# Design review: an antibody Fv against YqzH-like protein

Target, YqzH-like protein from Bacillaceae: MDEKFLLKMLRNSFLQYGRDLNEDPLSKDDYIQLIKKAAIEKDPNTEWYEVIEDVVYAYITNQE

Starting Fv, numbered sequentially along each chain: VH: QVQLVQSGAEVKKPGASVKVSCKAFGYTFTRSFSHWVRQAPGQGLEWVGWINLLYGNANYAQKFQGRVTMTRDTSISTAYMELSRLRSDDTAVYYCARNYNGKRNLGIWGQGTMVTVSS VL: DIQMTQSPSSVSASVGDRVTIACRASESVSKKLNWYQQRPGKAPQLLIYAASNLQSGVPSRFSGSGSGTDFTLTINSLQPEDFATYYCQQSFGLKGTFGGGTKLEIK

Predicted complex (target, then binder):
Amino acid sequence: MDEKFLLKMLRNSFLQYGRDLNEDPLSKDDYIQLIKKAAIEKDPNTEWYEVIEDVVYAYITNQE
Amino acid sequence: QVQLVQSGAEVKKPGASVKVSCKAFGYTFTRSFSHWVRQAPGQGLEWVGWINLLYGNANYAQKFQGRVTMTRDTSISTAYMELSRLRSDDTAVYYCARNYNGKRNLGIWGQGTMVTVSS
Amino acid sequence: DIQMTQSPSSVSASVGDRVTIACRASESVSKKLNWYQQRPGKAPQLLIYAASNLQSGVPSRFSGSGSGTDFTLTINSLQPEDFATYYCQQSFGLKGTFGGGTKLEIK
Repeated sequence: MDEKFLLKMLRNSFLQYGRDLNEDPLSKDDYIQLIKKAAIEKDPNTEWYEVIEDVVYAYITNQE
Repeated sequence: QVQLVQSGAEVKKPGASVKVSCKAFGYTFTRSFSHWVRQAPGQGLEWVGWINLLYGNANYAQKFQGRVTMTRDTSISTAYMELSRLRSDDTAVYYCARNYNGKRNLGIWGQGTMVTVSS
Repeated sequence: DIQMTQSPSSVSASVGDRVTIACRASESVSKKLNWYQQRPGKAPQLLIYAASNLQSGVPSRFSGSGSGTDFTLTINSLQPEDFATYYCQQSFGLKGTFGGGTKLEIK
């Protein structure tokens, strides 16, 4: 999987919800955790952008 | 424990505006989206839009674009929906609702606010 | 916008019956489909999220299934408190659209 493509999806997803990662970047640890979670959740019946959107949504709305 | 409490019923004339409030209790306000859903008498649910409570950006149903504005005041954990240029067919119960525990759903609902638009 | 079509618009049933309600999306919404119950005079309540997951506190007689465009809500052994209106909602896109509703009435 092209890392540049995943990063673009991540940036676009955060931007849709109102966070510009160029101005308010993720920590290195958060970036790694998000990509790892997306890879675990990806299956043959889902598109990468769906999985990225799910992990971003969960990150933004995490009450812990 | 988790609760959304909305402002009281409103009666408006055509052409006026209405601003409904939705105060949140029992959770971290900015780590959620506030959705607004309306229901005309005897009709189904109609999604109006959402606001990200941290950044304040919003997304509206096309039908309401240009007439609806969603805002929030994080200092009092309150979301707002303002609908302008009211028409009689805007008469409805307006609900606020939010996602729950990181899931794409409307797990928590306010009690609803009746807005009546009559000449 | 993604269109959501529910059928039937109303159904008449007796306590103890099995009831099935259908929801169809105009394009694939993957598993991003929620079901809500609305009792008369009350706000909607979430029953099922992500097509098949029961919300906490929802009785096991409720179940959901489907993926893509076709989804089903099933109520086994209908109880008096289940007479209400049921709505599906897609949460795949940024704009969460609802189906038209299915009113479940006592026979």

All structures and binding outcomes here are computed predictions rather than measurements.

## Round 1

What heavy-chain Y27→Q and W50→L do, together with light-chain K32→N, is sharply reduce predicted binding. The two aromatic rings no longer rest against target Q63 and Y17, respectively, and asparagine cannot replace the lysine's salt bridge to target D54. Any of these losses could matter. The starting design remains the incumbent.

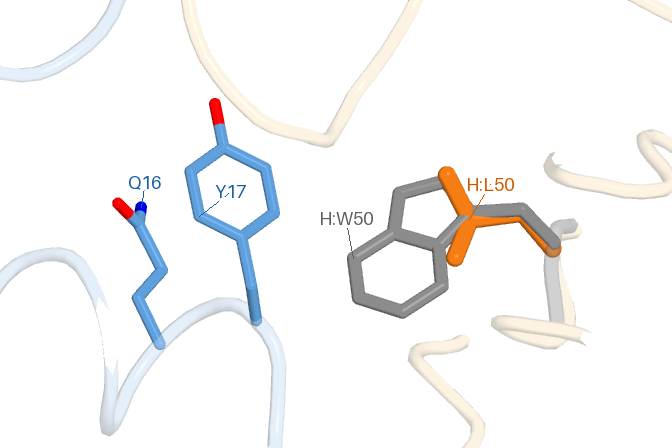
Heavy-chain W50→L, with the old side chain gray, the new one orange, and target Q16 and Y17 blue. Each close-up shows one of several predicted models, with close polar atoms joined by dashes; the text counts only contacts that most of the models share.

## Round 2

In the variant with heavy-chain R31→Y and G102→L, the modelled hold on the target is far weaker. In the incumbent, R31 hydrogen-bonds to target N62 and Q63, while G102 grazes target Y57, A58 and T61. Leucine may crowd that spot, but the variant cannot be placed reliably, so its contacts are unknown.

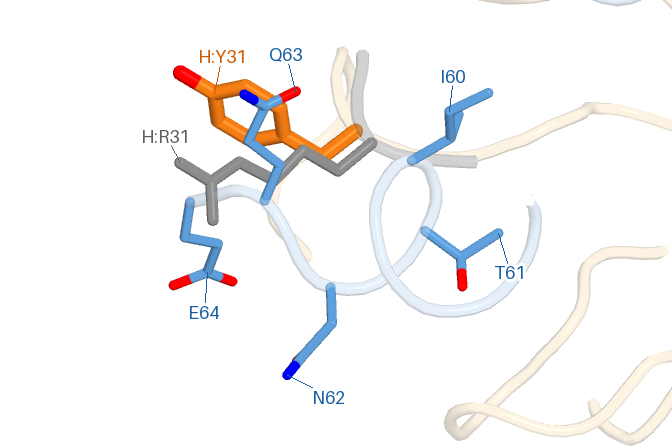
Heavy-chain R31→Y with target residues I60 through E64.

## Round 3

With heavy-chain T28→E and W50→Q present, the hold is predicted to loosen. Position 28 loses its backbone hydrogen bond to target Q63, and glutamine fails to replace the tryptophan against target Y17. Both replacements of W50 give up this contact, suggesting that it needs a broad ring.

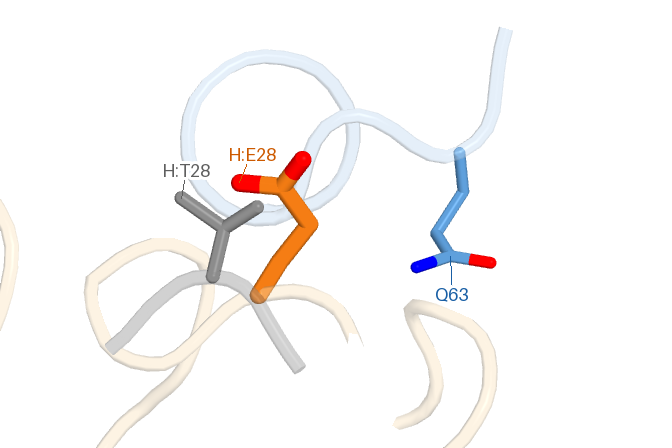
Heavy-chain T28→E with target Q63.

## Round 4

For heavy-chain K103→L with light-chain K32→Y, computed binding strength shrinks. Position 103 only brushes target Y57 either way. The new tyrosine lies against target D54 and hydrogen-bonds to it, but sacrifices the salt bridge, which probably suits this acidic patch better. Heavy-chain contacts with target N62 and Q63 also drop away.

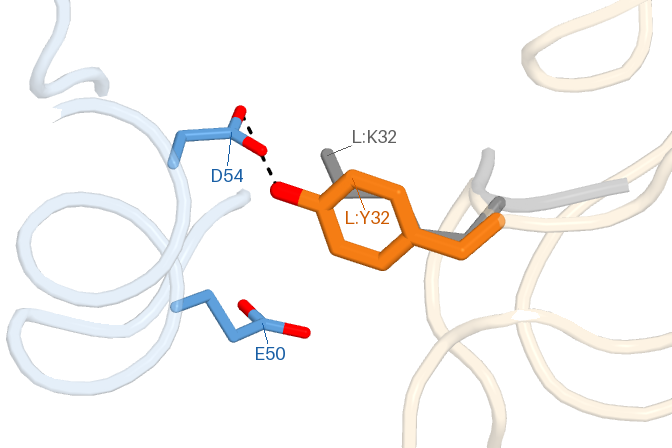
Light-chain K32→Y with target E50 and D54.

## Round 5

Heavy-chain G102→K with R104→Y: predicted affinity is far down. R104 forms salt bridges with target E53 and D54, hydrogen-bonds to target Y17 and lies along target Y57, whereas tyrosine finds no lasting partner. Lysine at 102 adds only glancing contacts. Losing the arginine is a likely cause, though it is not tested alone.

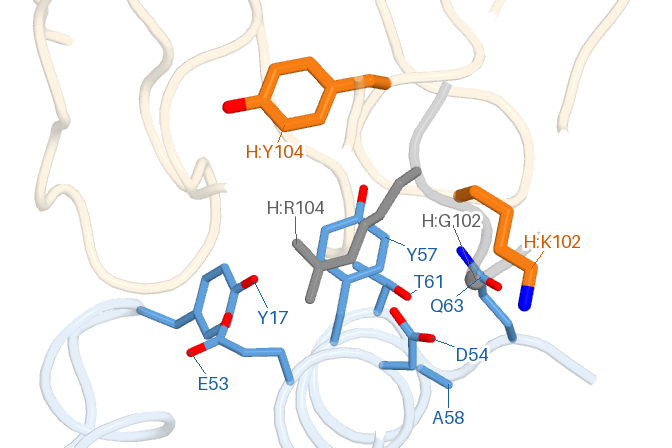
Heavy-chain R104→Y and G102→K with target residues including E53, D54 and Y57.

## Round 6

What heavy-chain F33→L and N57→A do is boost predicted binding, and this variant becomes the incumbent. Leucine keeps the hydrophobic contact with target Y17 and Y57 but gives up target I60 and T61. Alanine only skims target G18, where asparagine sat closely. The contacts thin out, so they do not explain the gain.

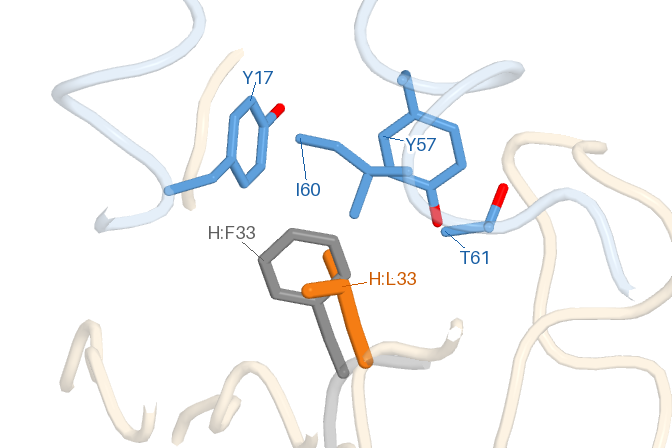
Heavy-chain F33→L with target Y17, Y57, I60 and T61.

## Round 7

In the variant with heavy-chain N52→L and light-chain L94→N, the modelled hold is weaker. Position 52 trades a hydrogen bond to the target Y17 backbone for nonpolar contact with target Y17 and I60. Position 94 turns polar, hydrogen-bonding to target Q16 and Y17 where leucine simply packed. The original arrangement of polar and nonpolar groups apparently fits better.

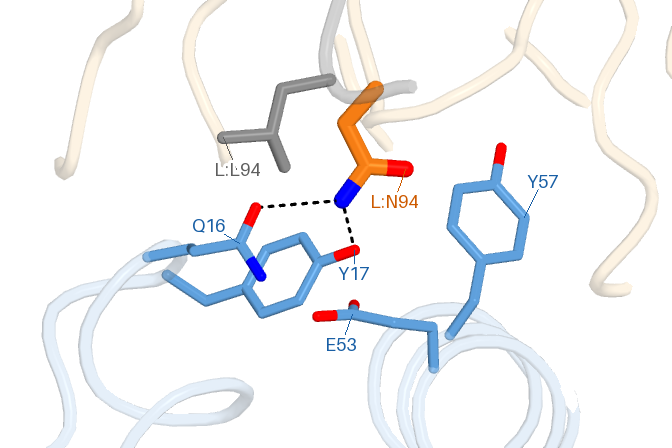
Light-chain L94→N with target Q16, Y17, E53 and Y57.

## Round 8

With heavy-chain R31→K and N99→P present, the hold is predicted to tighten, and both changes carry forward. Position 31 keeps its bonds to target N62 and Q63 but loses one to target Y59. Proline stays against target Y57 and T61, without asparagine's hydrogen bond. Heavy-chain S32 gains a backbone-to-backbone bond with target I60, so the loops may be better seated.

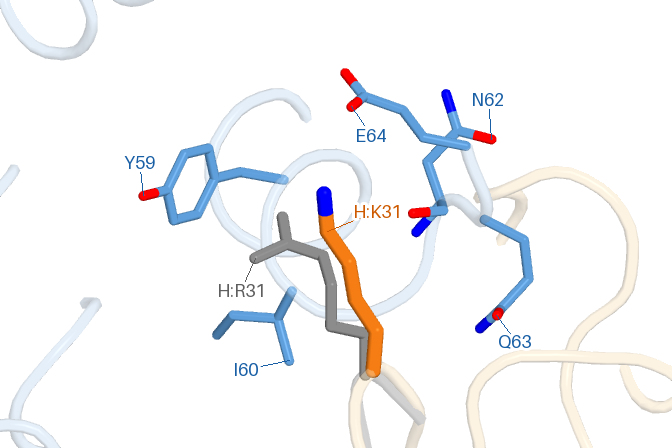
Heavy-chain R31→K with target residues including Y59, N62 and Q63.

## Round 9

For heavy-chain N52→F with R104→Y, computed binding strength falls. Phenylalanine contacts target Y17 and I60, but its ring cannot bond to the Y17 backbone. Tyrosine reduces the salt bridge with target D54 to a neutral hydrogen bond. Bonds from heavy-chain T28 and K31 disappear too. Added aromatic surface seems a poor exchange for these polar links.

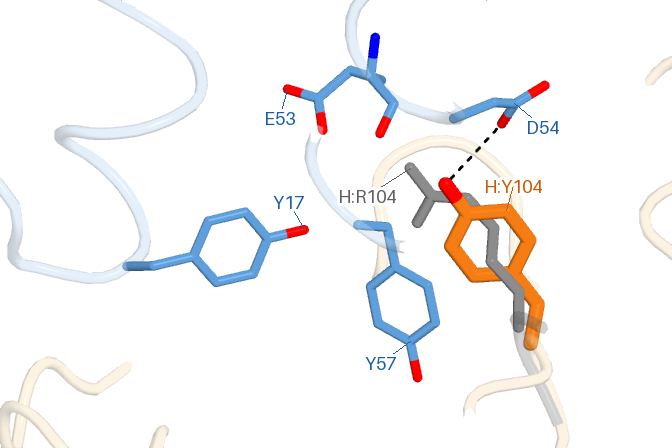
Heavy-chain R104→Y with target Y17, E53, D54 and Y57.

## Round 10

Heavy-chain L53→N and N101→S with light-chain G96→S: predicted affinity is up, and all three enter the incumbent. Where N101 hardly reaches target N62, the shorter serine hydrogen-bonds to it and to the target Q63 backbone. The neighbouring heavy-chain G102 gains backbone bonds to target T61, although heavy-chain K31 and S32 each lose a bond. Positions 53 and 96 make no stable target contact before or after, so S101 is a plausible but unproven source of the gain.

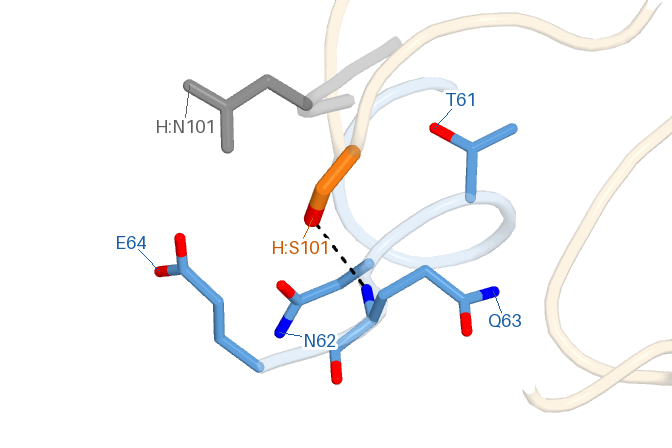
Heavy-chain N101→S with target residues T61 through E64.

## Round 11

What heavy-chain A57→G and S101→P do is reduce predicted binding. Position 57 remains marginal, beside target Y17 and G18. Proline still leans on target Q63 but loses serine's hydrogen bonds to target N62 and Q63. Its lack of both a hydroxyl and a backbone NH may account for the decline.

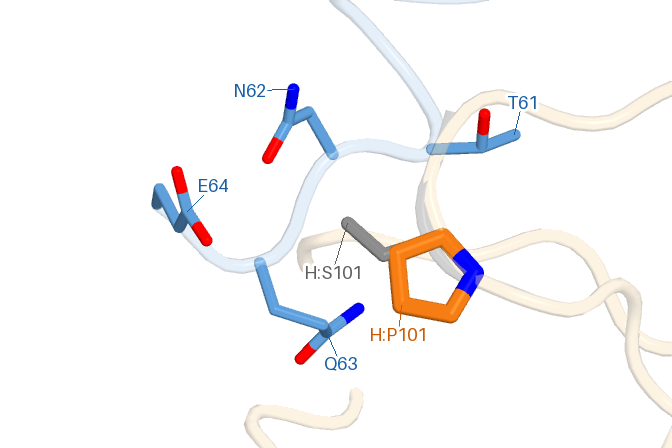
Heavy-chain S101→P with target residues T61 through E64.

## Round 12

In the variant with heavy-chain K103→L and light-chain Q55→H, the modelled hold is about the same, and the incumbent stays. Either side chain at 103 only grazes target Y57 and T61, and position 55 has no stable target partner. This tolerance hints that light-chain K32→Y is the costlier change in round 4, though the background differs.

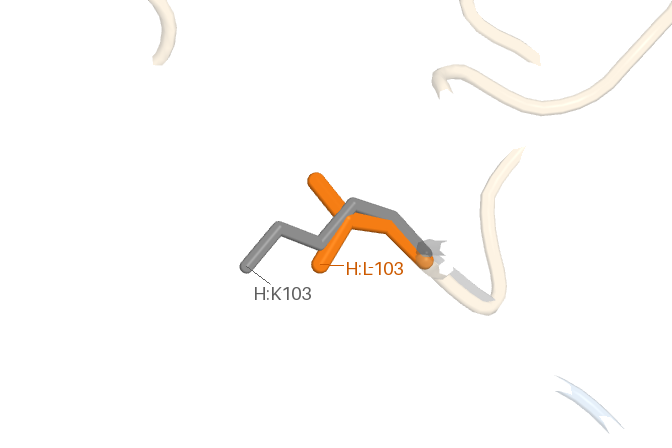
Heavy-chain K103→L, with no target residue near enough to draw.

## Round 13

With heavy-chain G102→W and K103→E present, the hold is expected to loosen. Tryptophan reaches target A58, but glycine's backbone bonds to target T61 vanish, as do the hydrogen bonds of heavy-chain S101. Glutamate at 103 scarcely meets the target. The bulky ring may push the loop out of position.

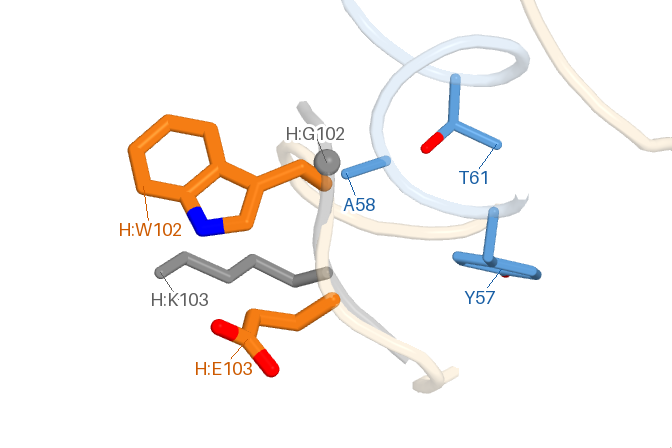
Heavy-chain G102→W and K103→E with target Y57, A58 and T61.

## Round 14

For heavy-chain G102→A with R104→G, computed binding strength shrinks. The bonds from position 102 to target T61 are lost even with small alanine. Glycine at 104 offers a backbone bond to target Y57 but nothing to target E53 or D54. Lost charge and altered loop shape could both contribute.

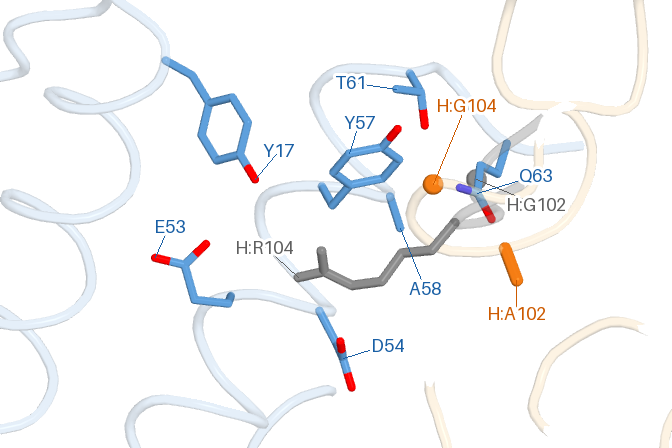
Heavy-chain R104→G and G102→A with target residues including D54, Y57 and T61.

## Round 15

Heavy-chain K31→E with R104→I: predicted affinity is down sharply. Position 31 keeps its backbone bond to target Q63. Isoleucine preserves contact with target Y57 but loses the links to target E53 and D54. Both changes make the binder more negative, which probably disfavors this acidic surface.

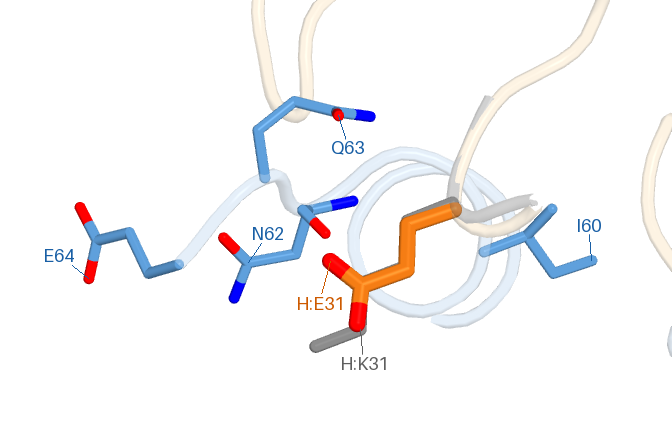
Heavy-chain K31→E with target I60, N62, Q63 and E64.

## Round 16

What heavy-chain A57→P, P99→N and S101→N do is reduce predicted binding. Proline settles against target G18, and N99 recovers its hydrogen bond to target T61. However, N101 disengages from target N62 and Q63, and heavy-chain G102 loses its bonds to target T61. This again points to serine at 101, without isolating it.

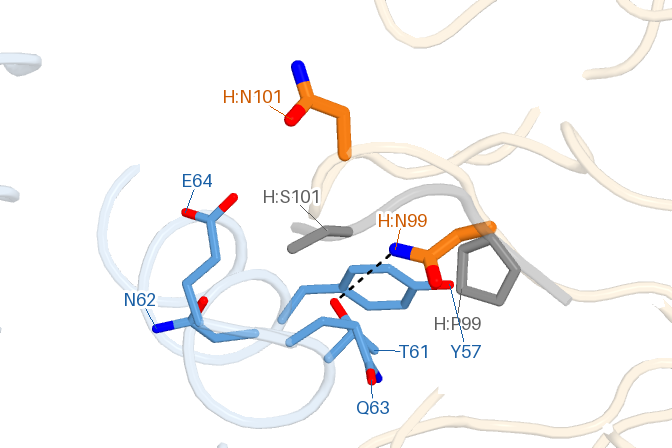
Heavy-chain P99→N and S101→N with target residues including T61, N62 and Q63.

## What the target wants

The best design is the round 10 incumbent, predicted to bind far better than the start, with a confidently modelled interface. It carries heavy-chain R31→K, F33→L, L53→N, N57→A, N99→P and N101→S, plus light-chain G96→S.

Final sequence: VH: QVQLVQSGAEVKKPGASVKVSCKAFGYTFTKSLSHWVRQAPGQGLEWVGWINNLYGAANYAQKFQGRVTMTRDTSISTAYMELSRLRSDDTAVYYCARPYSGKRNLGIWGQGTMVTVSS VL: DIQMTQSPSSVSASVGDRVTIACRASESVSKKLNWYQQRPGKAPQLLIYAASNLQSGVPSRFSGSGSGTDFTLTINSLQPEDFATYYCQQSFGLKSTFGGGTKLEIK

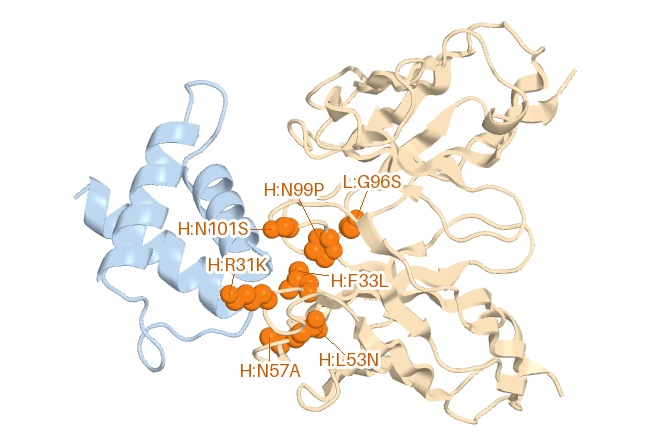
The final complex, with the target pale blue, the binder pale orange and side chains that differ from the start as orange spheres.

Because every round combines changes, preferences at single positions are inferred. Opposite target E50, E53 and D54, the predictions favor positive charge from heavy-chain R104 and light-chain K32. Around target Y17, they favor hydrophobic side chains, namely heavy-chain L33 and W50 and light-chain L94, with polar heavy-chain N52 bonding to the target backbone. Along target T61 to Q63, they favor a compact heavy-chain loop with P99, a small hydrogen-bonding S101 and G102, supported by the ring of heavy-chain Y27 and backbone bonds from T28 and K31.

The predictions argue against removing the salt bridges, shrinking heavy-chain W50, making heavy-chain N52 hydrophobic or adding a side chain at heavy-chain G102.